# Side-chain replacements in a minibinder for a PrcB family protein

The target is a protease complex subunit PrcB family protein from an unclassified Mangrovimonas.

Target sequence: MRTHALIILVSIILLGCEPIDNQPDMIEIEPTLIAKDNLYGAGAEGLVEQKMIITEERAWKILLAQMNSVNNVSDNFSETDIDFSQYQVIAIFSEVLPNGGSSLDFNMTANVENIIFRINTLGSDGIATTVMTQPFLIVKIPISNLPIVFQ

The starting binder, 92 residues long: NAEERVAELKAELERLEAEFEAVAARGDSEEAFEERFRILKRIIRVILRLIIIMSLNNLNDEEVKEYKRRLRRLYEQYKAAKRRRARRRRRQ

The target's site is mostly loops, with a few strand residues. It mixes hydrophobic side chains (Ile20, Ile27, Val112, Leu146) with acidic and polar ones (Asp21, Asp25, Asn145).

All structures and outcomes here are computed, so experiments might show something different. Each mutant is made by replacing binder residues in the running best.

## p.Lys79Arg

Q: Is it correct that p.Lys79Arg outperforms the starting design?

A: Correct; it is predicted to bind better and becomes the running best. Lys79, in helix 3, has no steady partner, while arginine grazes target Leu14 and Glu18. Binder Asp61 loses its hydrogen bond to target Asn145. These contacts do not readily explain the gain.

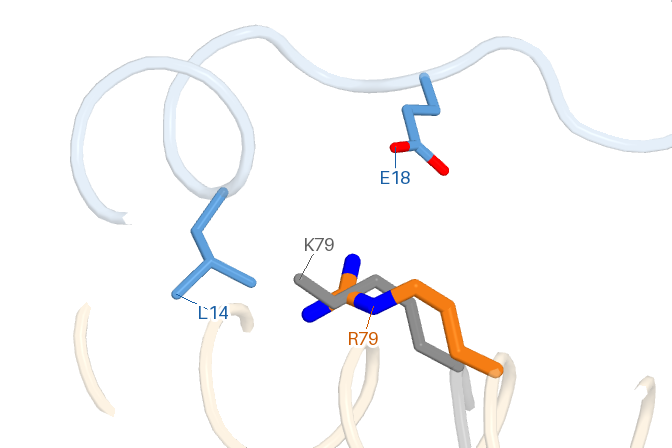
The p.Lys79Arg replacement beside target Leu14 and Glu18, with the old side chain gray, the new one orange and target residues blue. The close-ups each come from a single predicted structure, whose polar contacts are dashed; the text goes by what most predictions agree on, which may be fewer bonds.

## p.Arg45Asn and p.Ile52Val

Q: Would swapping the running best for this mutant improve binding?

A: No, a large predicted setback, with no reliable pose. In helix 2 of the running best, Arg45 forms a salt bridge with target Asp25, and Ile52 nestles against target Ile27, Ala110, Asn111 and Val112. Losing the charge, shortening the hydrophobic side chain, or both could be responsible.

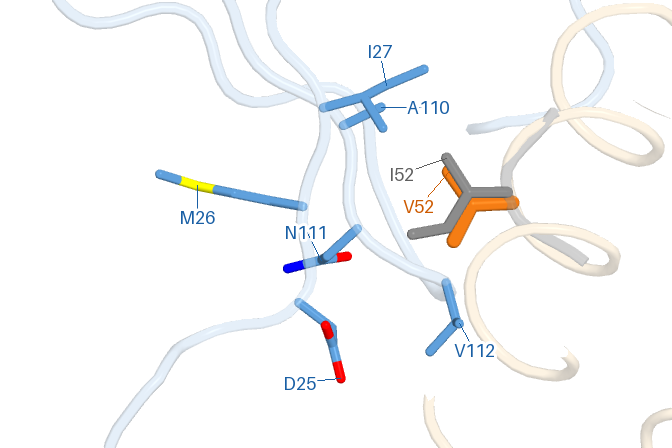
The p.Ile52Val replacement, laid onto the earlier pose, near target Ile27, Ala110, Asn111 and Val112.

## p.Ser55Tyr and p.Asn58Phe

Q: Is binding lost with these replacements?

A: Yes, predicted binding declines sharply, and the binder cannot be confidently placed. Beforehand, Ser55 in helix 2 touches target Leu146, while loop residue Asn58 hydrogen-bonds to target Ile143 and Asn145. Two aromatic rings may crowd this region, and phenylalanine cannot supply those side-chain hydrogen bonds.

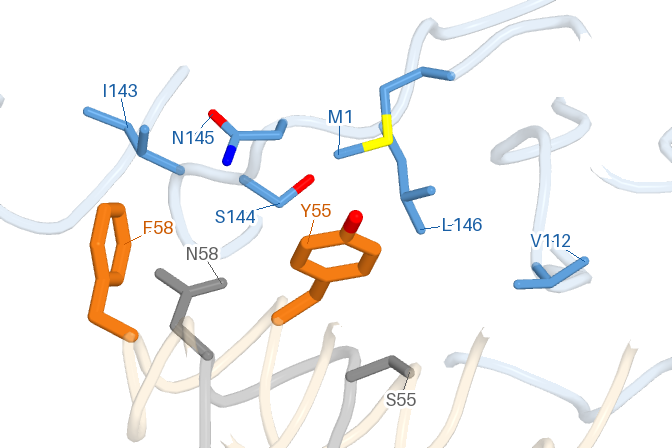
The p.Ser55Tyr and p.Asn58Phe replacements with target Val112 and Ile143 through Leu146.

## p.Ala32Pro and p.Asn58Arg

Q: Is it correct that this mutant outperforms the running best?

A: Correct; predicted binding improves, and both replacements are kept. Binder position 32, in helix 2, has no steady target contact either way. Arg58 lies along target Ile143, Ser144 and Asn145 without asparagine's hydrogen bonds. Binder Ser55 and Asp61 gain hydrogen bonds to target Asn145, and binder Arg45 now meets target Ile20. Arginine's length may suit this loop, though the proline could also contribute.

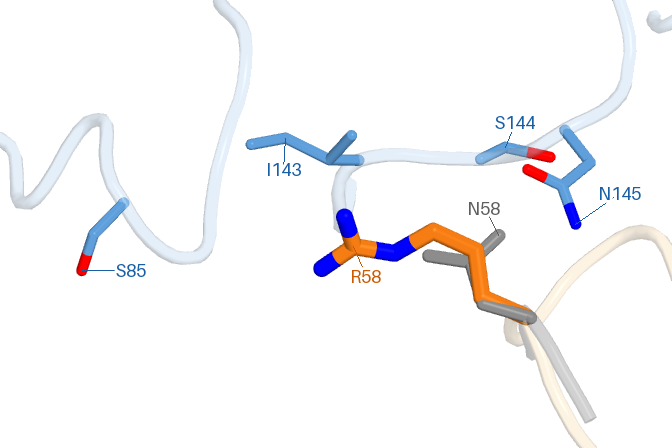
The p.Asn58Arg replacement with target Ser85, Ile143, Ser144 and Asn145.

## p.Ile44Thr, p.Ile51Val and p.Ile53Phe

Q: Would adopting these three helix 2 replacements improve binding?

A: No, the computed setback is large. Thr44 and Val51 still touch target Ile20 and Val112, respectively, but Phe53 gives up isoleucine's contact with target Ile27. The pose shifts, separating binder Arg45 from target Ile20 and binder Leu71 from target Cys17. A poorer hydrophobic fit is plausible, with no single replacement identifiable as the cause.

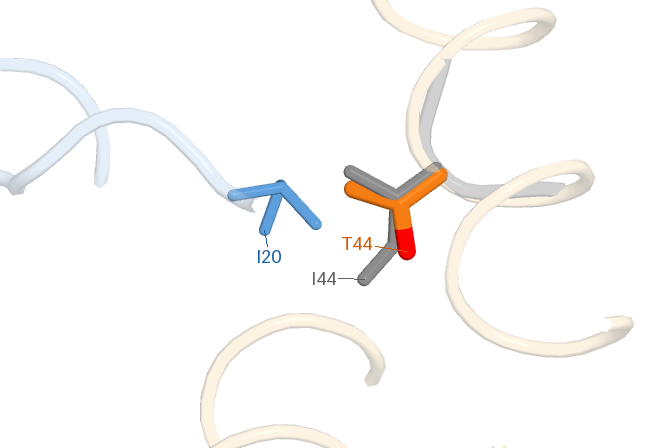
The p.Ile44Thr replacement beside target Ile20, with the old binder laid onto the new pose.

## p.Tyr75Leu

Q: Is binding lost with p.Tyr75Leu?

A: Yes, predicted binding falls steeply, leaving no trustworthy pose. Tyr75, in helix 3, rests against target Cys17, Glu18 and Ile20 and hydrogen-bonds to that glutamate's backbone. Leucine lacks both ring and hydroxyl, which suggests that hydrophobicity alone is insufficient here.

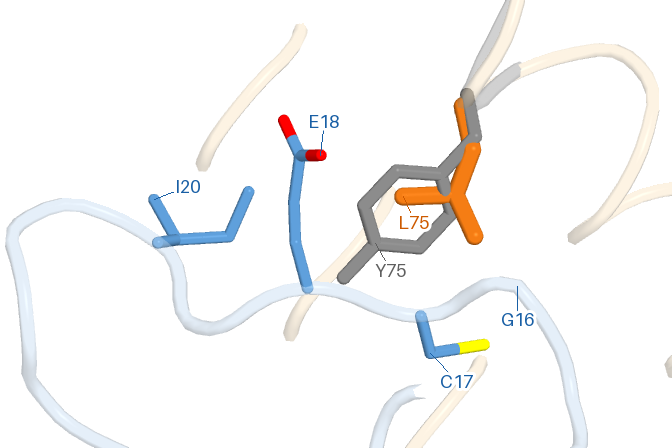
The p.Tyr75Leu replacement, laid onto the earlier pose, near target Cys17, Glu18 and Ile20.

## p.Lys41Tyr

Q: Is it correct that p.Lys41Tyr outperforms the running best?

A: Incorrect; it is predicted to underperform. Lys41, in helix 2, touches target Ile20 and forms a salt bridge with target Asp21. Tyrosine meets target Pro19 instead, and binder Ile44 and Arg45 also let go of target Ile20. The ring may disturb how this loop settles against the helix.

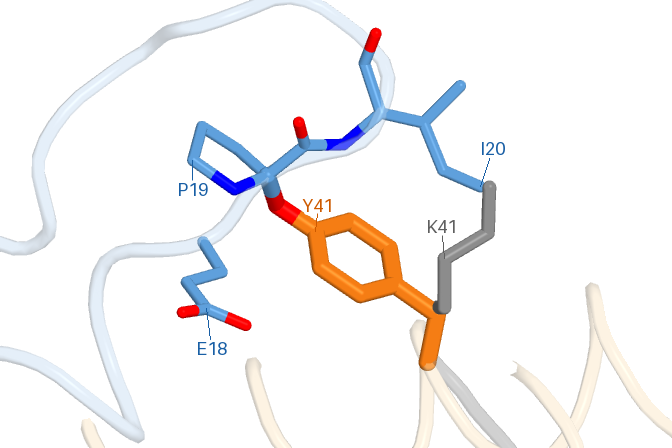
The p.Lys41Tyr replacement near target Glu18, Pro19 and Ile20, with the old binder laid onto the new pose.

## p.Arg45Glu

Q: Would switching to p.Arg45Glu improve binding?

A: No, a predicted setback. Arginine pairs with target Asp25 and both touches and hydrogen-bonds to target Ile20, whereas glutamate reaches only target Gln23. Nearby losses include the salt bridge from binder Lys41 to target Asp21. A negative charge probably suits this acidic stretch poorly.

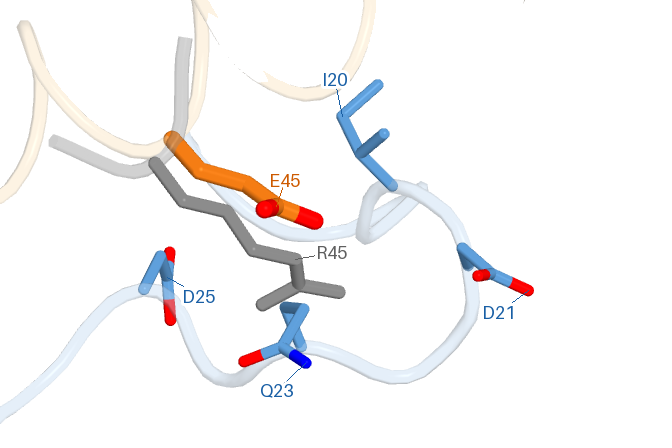
The p.Arg45Glu replacement with target Ile20, Asp21, Gln23 and Asp25.

## p.Leu48Ala, p.Asp61Pro and p.Ala81Leu

Q: Is binding lost with this mutant?

A: No, a large gain is predicted, and all three replacements carry forward. Ala48, in helix 2, touches target Asp25 as leucine does. In helix 3, Pro61 drops aspartate's hydrogen bond to target Asn145, and position 81 remains without a steady partner. Binder Lys68 gains a salt bridge to target Glu113, although contacts with target Cys17, Ile20 and Ser144 are lost elsewhere. Less hydrophobic bulk beside an aspartate may help, but the three effects cannot be separated.

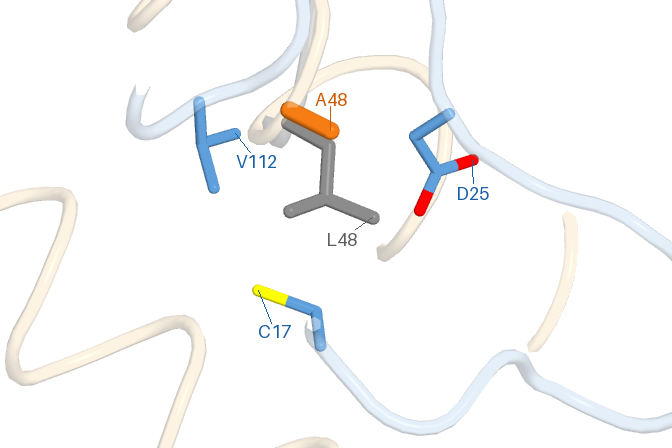
The p.Leu48Ala replacement with target Cys17, Asp25 and Val112.

## p.Arg49Met and p.Arg58Lys

Q: Is it correct that this mutant outperforms the running best?

A: Incorrect; its modelled binding is far weaker. Met49, in helix 2, retains the contact with target Ile27. Lys58 still lines target Ile143 through Asn145, but lacks the hydrogen bond that Arg58 now makes to that isoleucine's backbone. The pose shifts, and binder Ile53 leaves target Ile27. Either arginine, or both, may help position the binder.

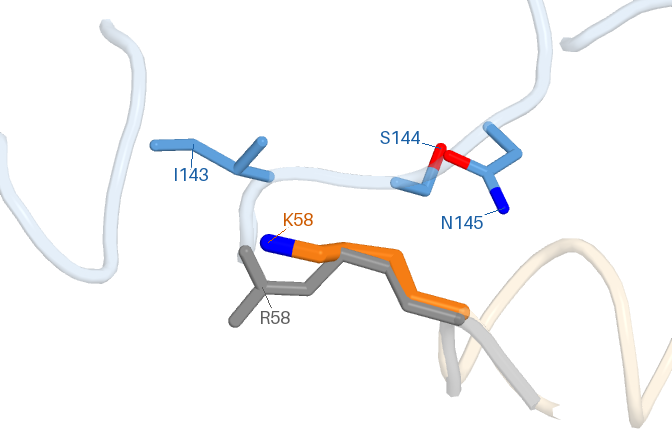
The p.Arg58Lys replacement beside target Ile143, Ser144 and Asn145, with the old binder laid onto the new pose.

## p.Lys41Glu, p.Ile52Thr and p.Ser55Thr

Q: Would trading the running best for this mutant improve binding?

A: No, a severe predicted setback, without a dependable pose. In the running best, Lys41 touches target Ile20, Ile52 occupies the patch around target Ile27 and Val112, and Ser55 shares a backbone hydrogen bond with target Asn145. Polar threonine in that largely hydrophobic patch is a plausible cause, though it is not tested alone.

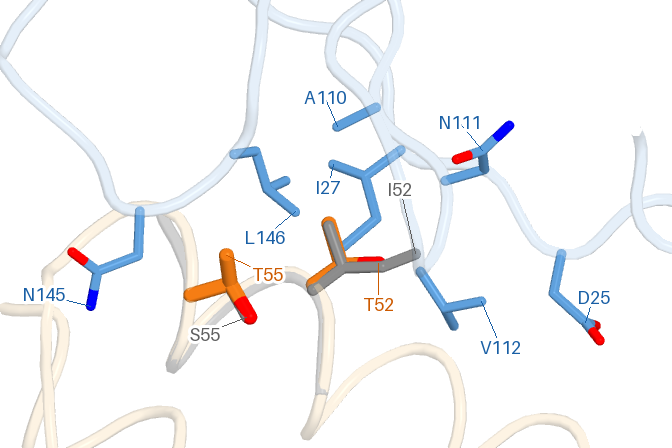
The p.Ile52Thr and p.Ser55Thr replacements, laid onto the earlier pose, near target Ile27, Val112, Asn145 and Leu146.

## p.Lys68Ile

Q: Is binding lost with p.Lys68Ile?

A: Yes, computed binding declines. This helix 3 position exchanges its salt bridge with target Glu113 for a hydrophobic contact with target Leu9, which apparently does not make up for the lost charge pair.

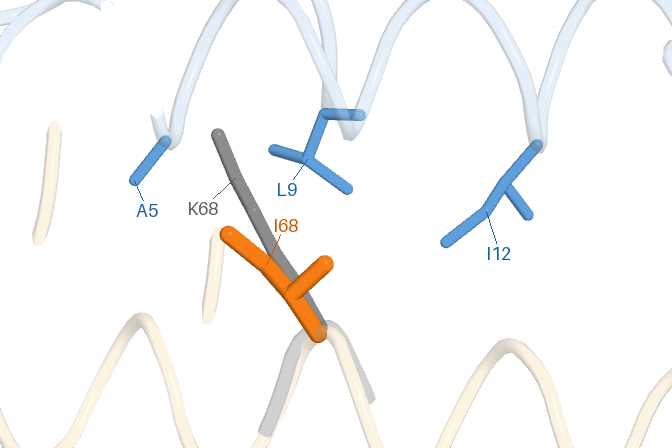
The p.Lys68Ile replacement near target Ala5, Leu9 and Ile12, with the old binder laid onto the new pose.

## p.Glu66Arg

Q: Is it correct that p.Glu66Arg outperforms the running best?

A: Incorrect; predicted performance is on par, so it is not kept. Neither side chain at this helix 3 position steadily contacts the target, which may explain why charge reversal is tolerated, even though the pose shifts and binder Tyr78 leaves target Ile20.

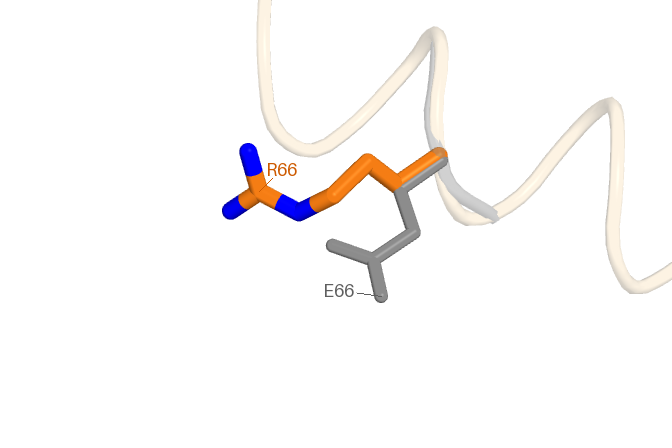
The p.Glu66Arg replacement, with the old binder laid onto the new pose and no target residue close enough to draw.

## p.Arg45Tyr, p.Ile52Arg and p.Tyr78Arg

Q: Would adopting this mutant improve binding?

A: No, a major predicted setback, and no convincing pose emerges. In the running best, Arg45 only brushes target Asp25, while Tyr78 in helix 3 touches target Ile20 and hydrogen-bonds to target Asp21. Removing that ring could hurt, as could placing a charge where binder Ile52 meets target Ile27 and Val112.

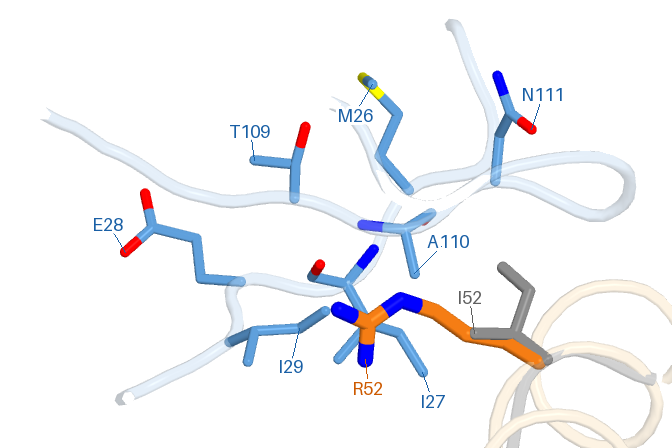
The p.Ile52Arg replacement, laid onto the earlier pose, near target Ile27, Ile29, Ala110 and Asn111.

## p.Lys41Glu, p.Ile51Val and p.Ser55Asn

Q: Is binding lost with these replacements?

A: No, predicted binding is preserved, and the running best stays unchanged. Glu41 only skims target Pro19 and Ile20, while Val51 still meets target Val112. Asn55 keeps serine's backbone hydrogen bond to target Asn145 and its contact with target Leu146, and now also leans on that asparagine. This suggests that neither p.Lys41Glu nor p.Ile51Val alone explains the earlier setbacks, though compensation is possible.

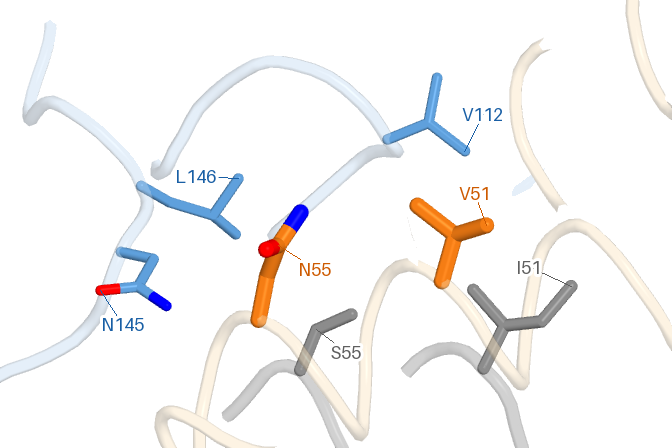
The p.Ser55Asn and p.Ile51Val replacements with target Val112, Asn145 and Leu146.

## p.Leu56Trp

Q: Is it correct that p.Leu56Trp outperforms the running best?

A: Incorrect; it is expected to bind less well. Leu56, in helix 2, fits against target Ala110, Ile115 and Leu146. Tryptophan keeps only Ile115 of these, reaching target Ile29, Ile141 and Pro142 as the pose shifts. Binder positions 55 and 56 gain backbone hydrogen bonds to target Ser144, but the bulky ring may push the helix out of a better fit.

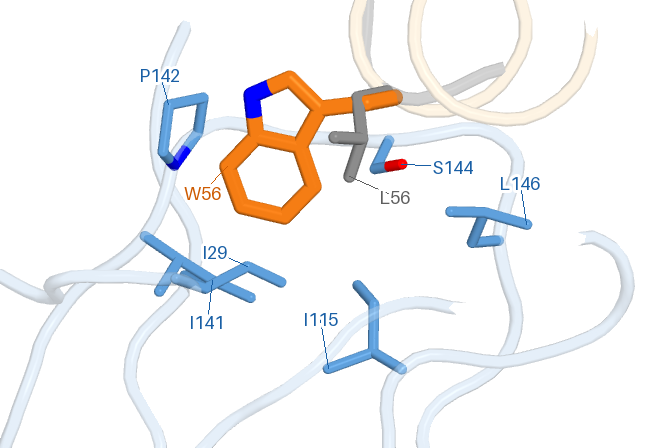
The p.Leu56Trp replacement near target Ile29, Ile115, Ile141 and Pro142, with the old binder laid onto the new pose.

## The overall best design

The best design combines p.Ala32Pro, p.Leu48Ala, p.Asn58Arg, p.Asp61Pro, p.Lys79Arg and p.Ala81Leu. It is predicted to bind far better than the start, with a confidently modelled interface.

Final sequence: NAEERVAELKAELERLEAEFEAVAARGDSEEPFEERFRILKRIIRVIARLIIIMSLNRLNPEEVKEYKRRLRRLYEQYRALKRRRARRRRRQ

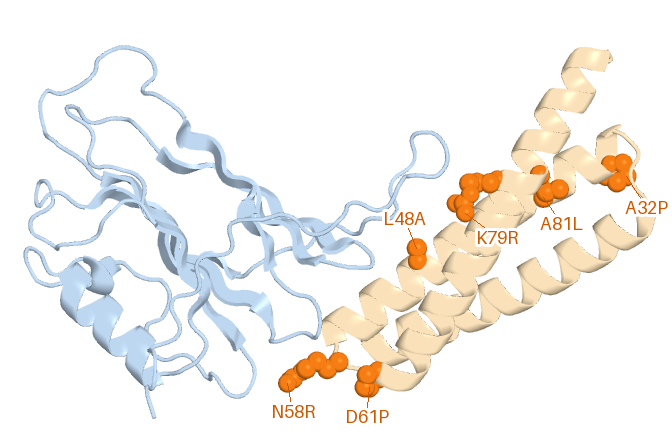
The whole final complex, with the target pale blue, the binder pale orange and side chains that differ from the start as orange spheres.

## What this target wants from a binder

The predictions favor a closely fitting hydrophobic face on helix 2: Ile52 against target Ile27 and Val112, Ile53 against target Ile27, and Leu56 against target Ala110, Ile115 and Leu146. Binder Ile44, Tyr75 and Tyr78 surround target Ile20, with the clearest evidence for tyrosine at 75.

Positive side chains are favored near target acids, notably binder Arg45 near Asp25 and binder Lys68 opposite Glu113. Small alanine at binder position 48 and arginine at 49 and 58 are supported only by combined replacements.

The predictions argue against tyrosine at binder position 41, glutamate at 45, tryptophan at 56, isoleucine at 68 and leucine at 75. They also discourage paired aromatics at 55 and 58, and smaller, polar or charged residues at 52, although every change at 52 comes with other replacements.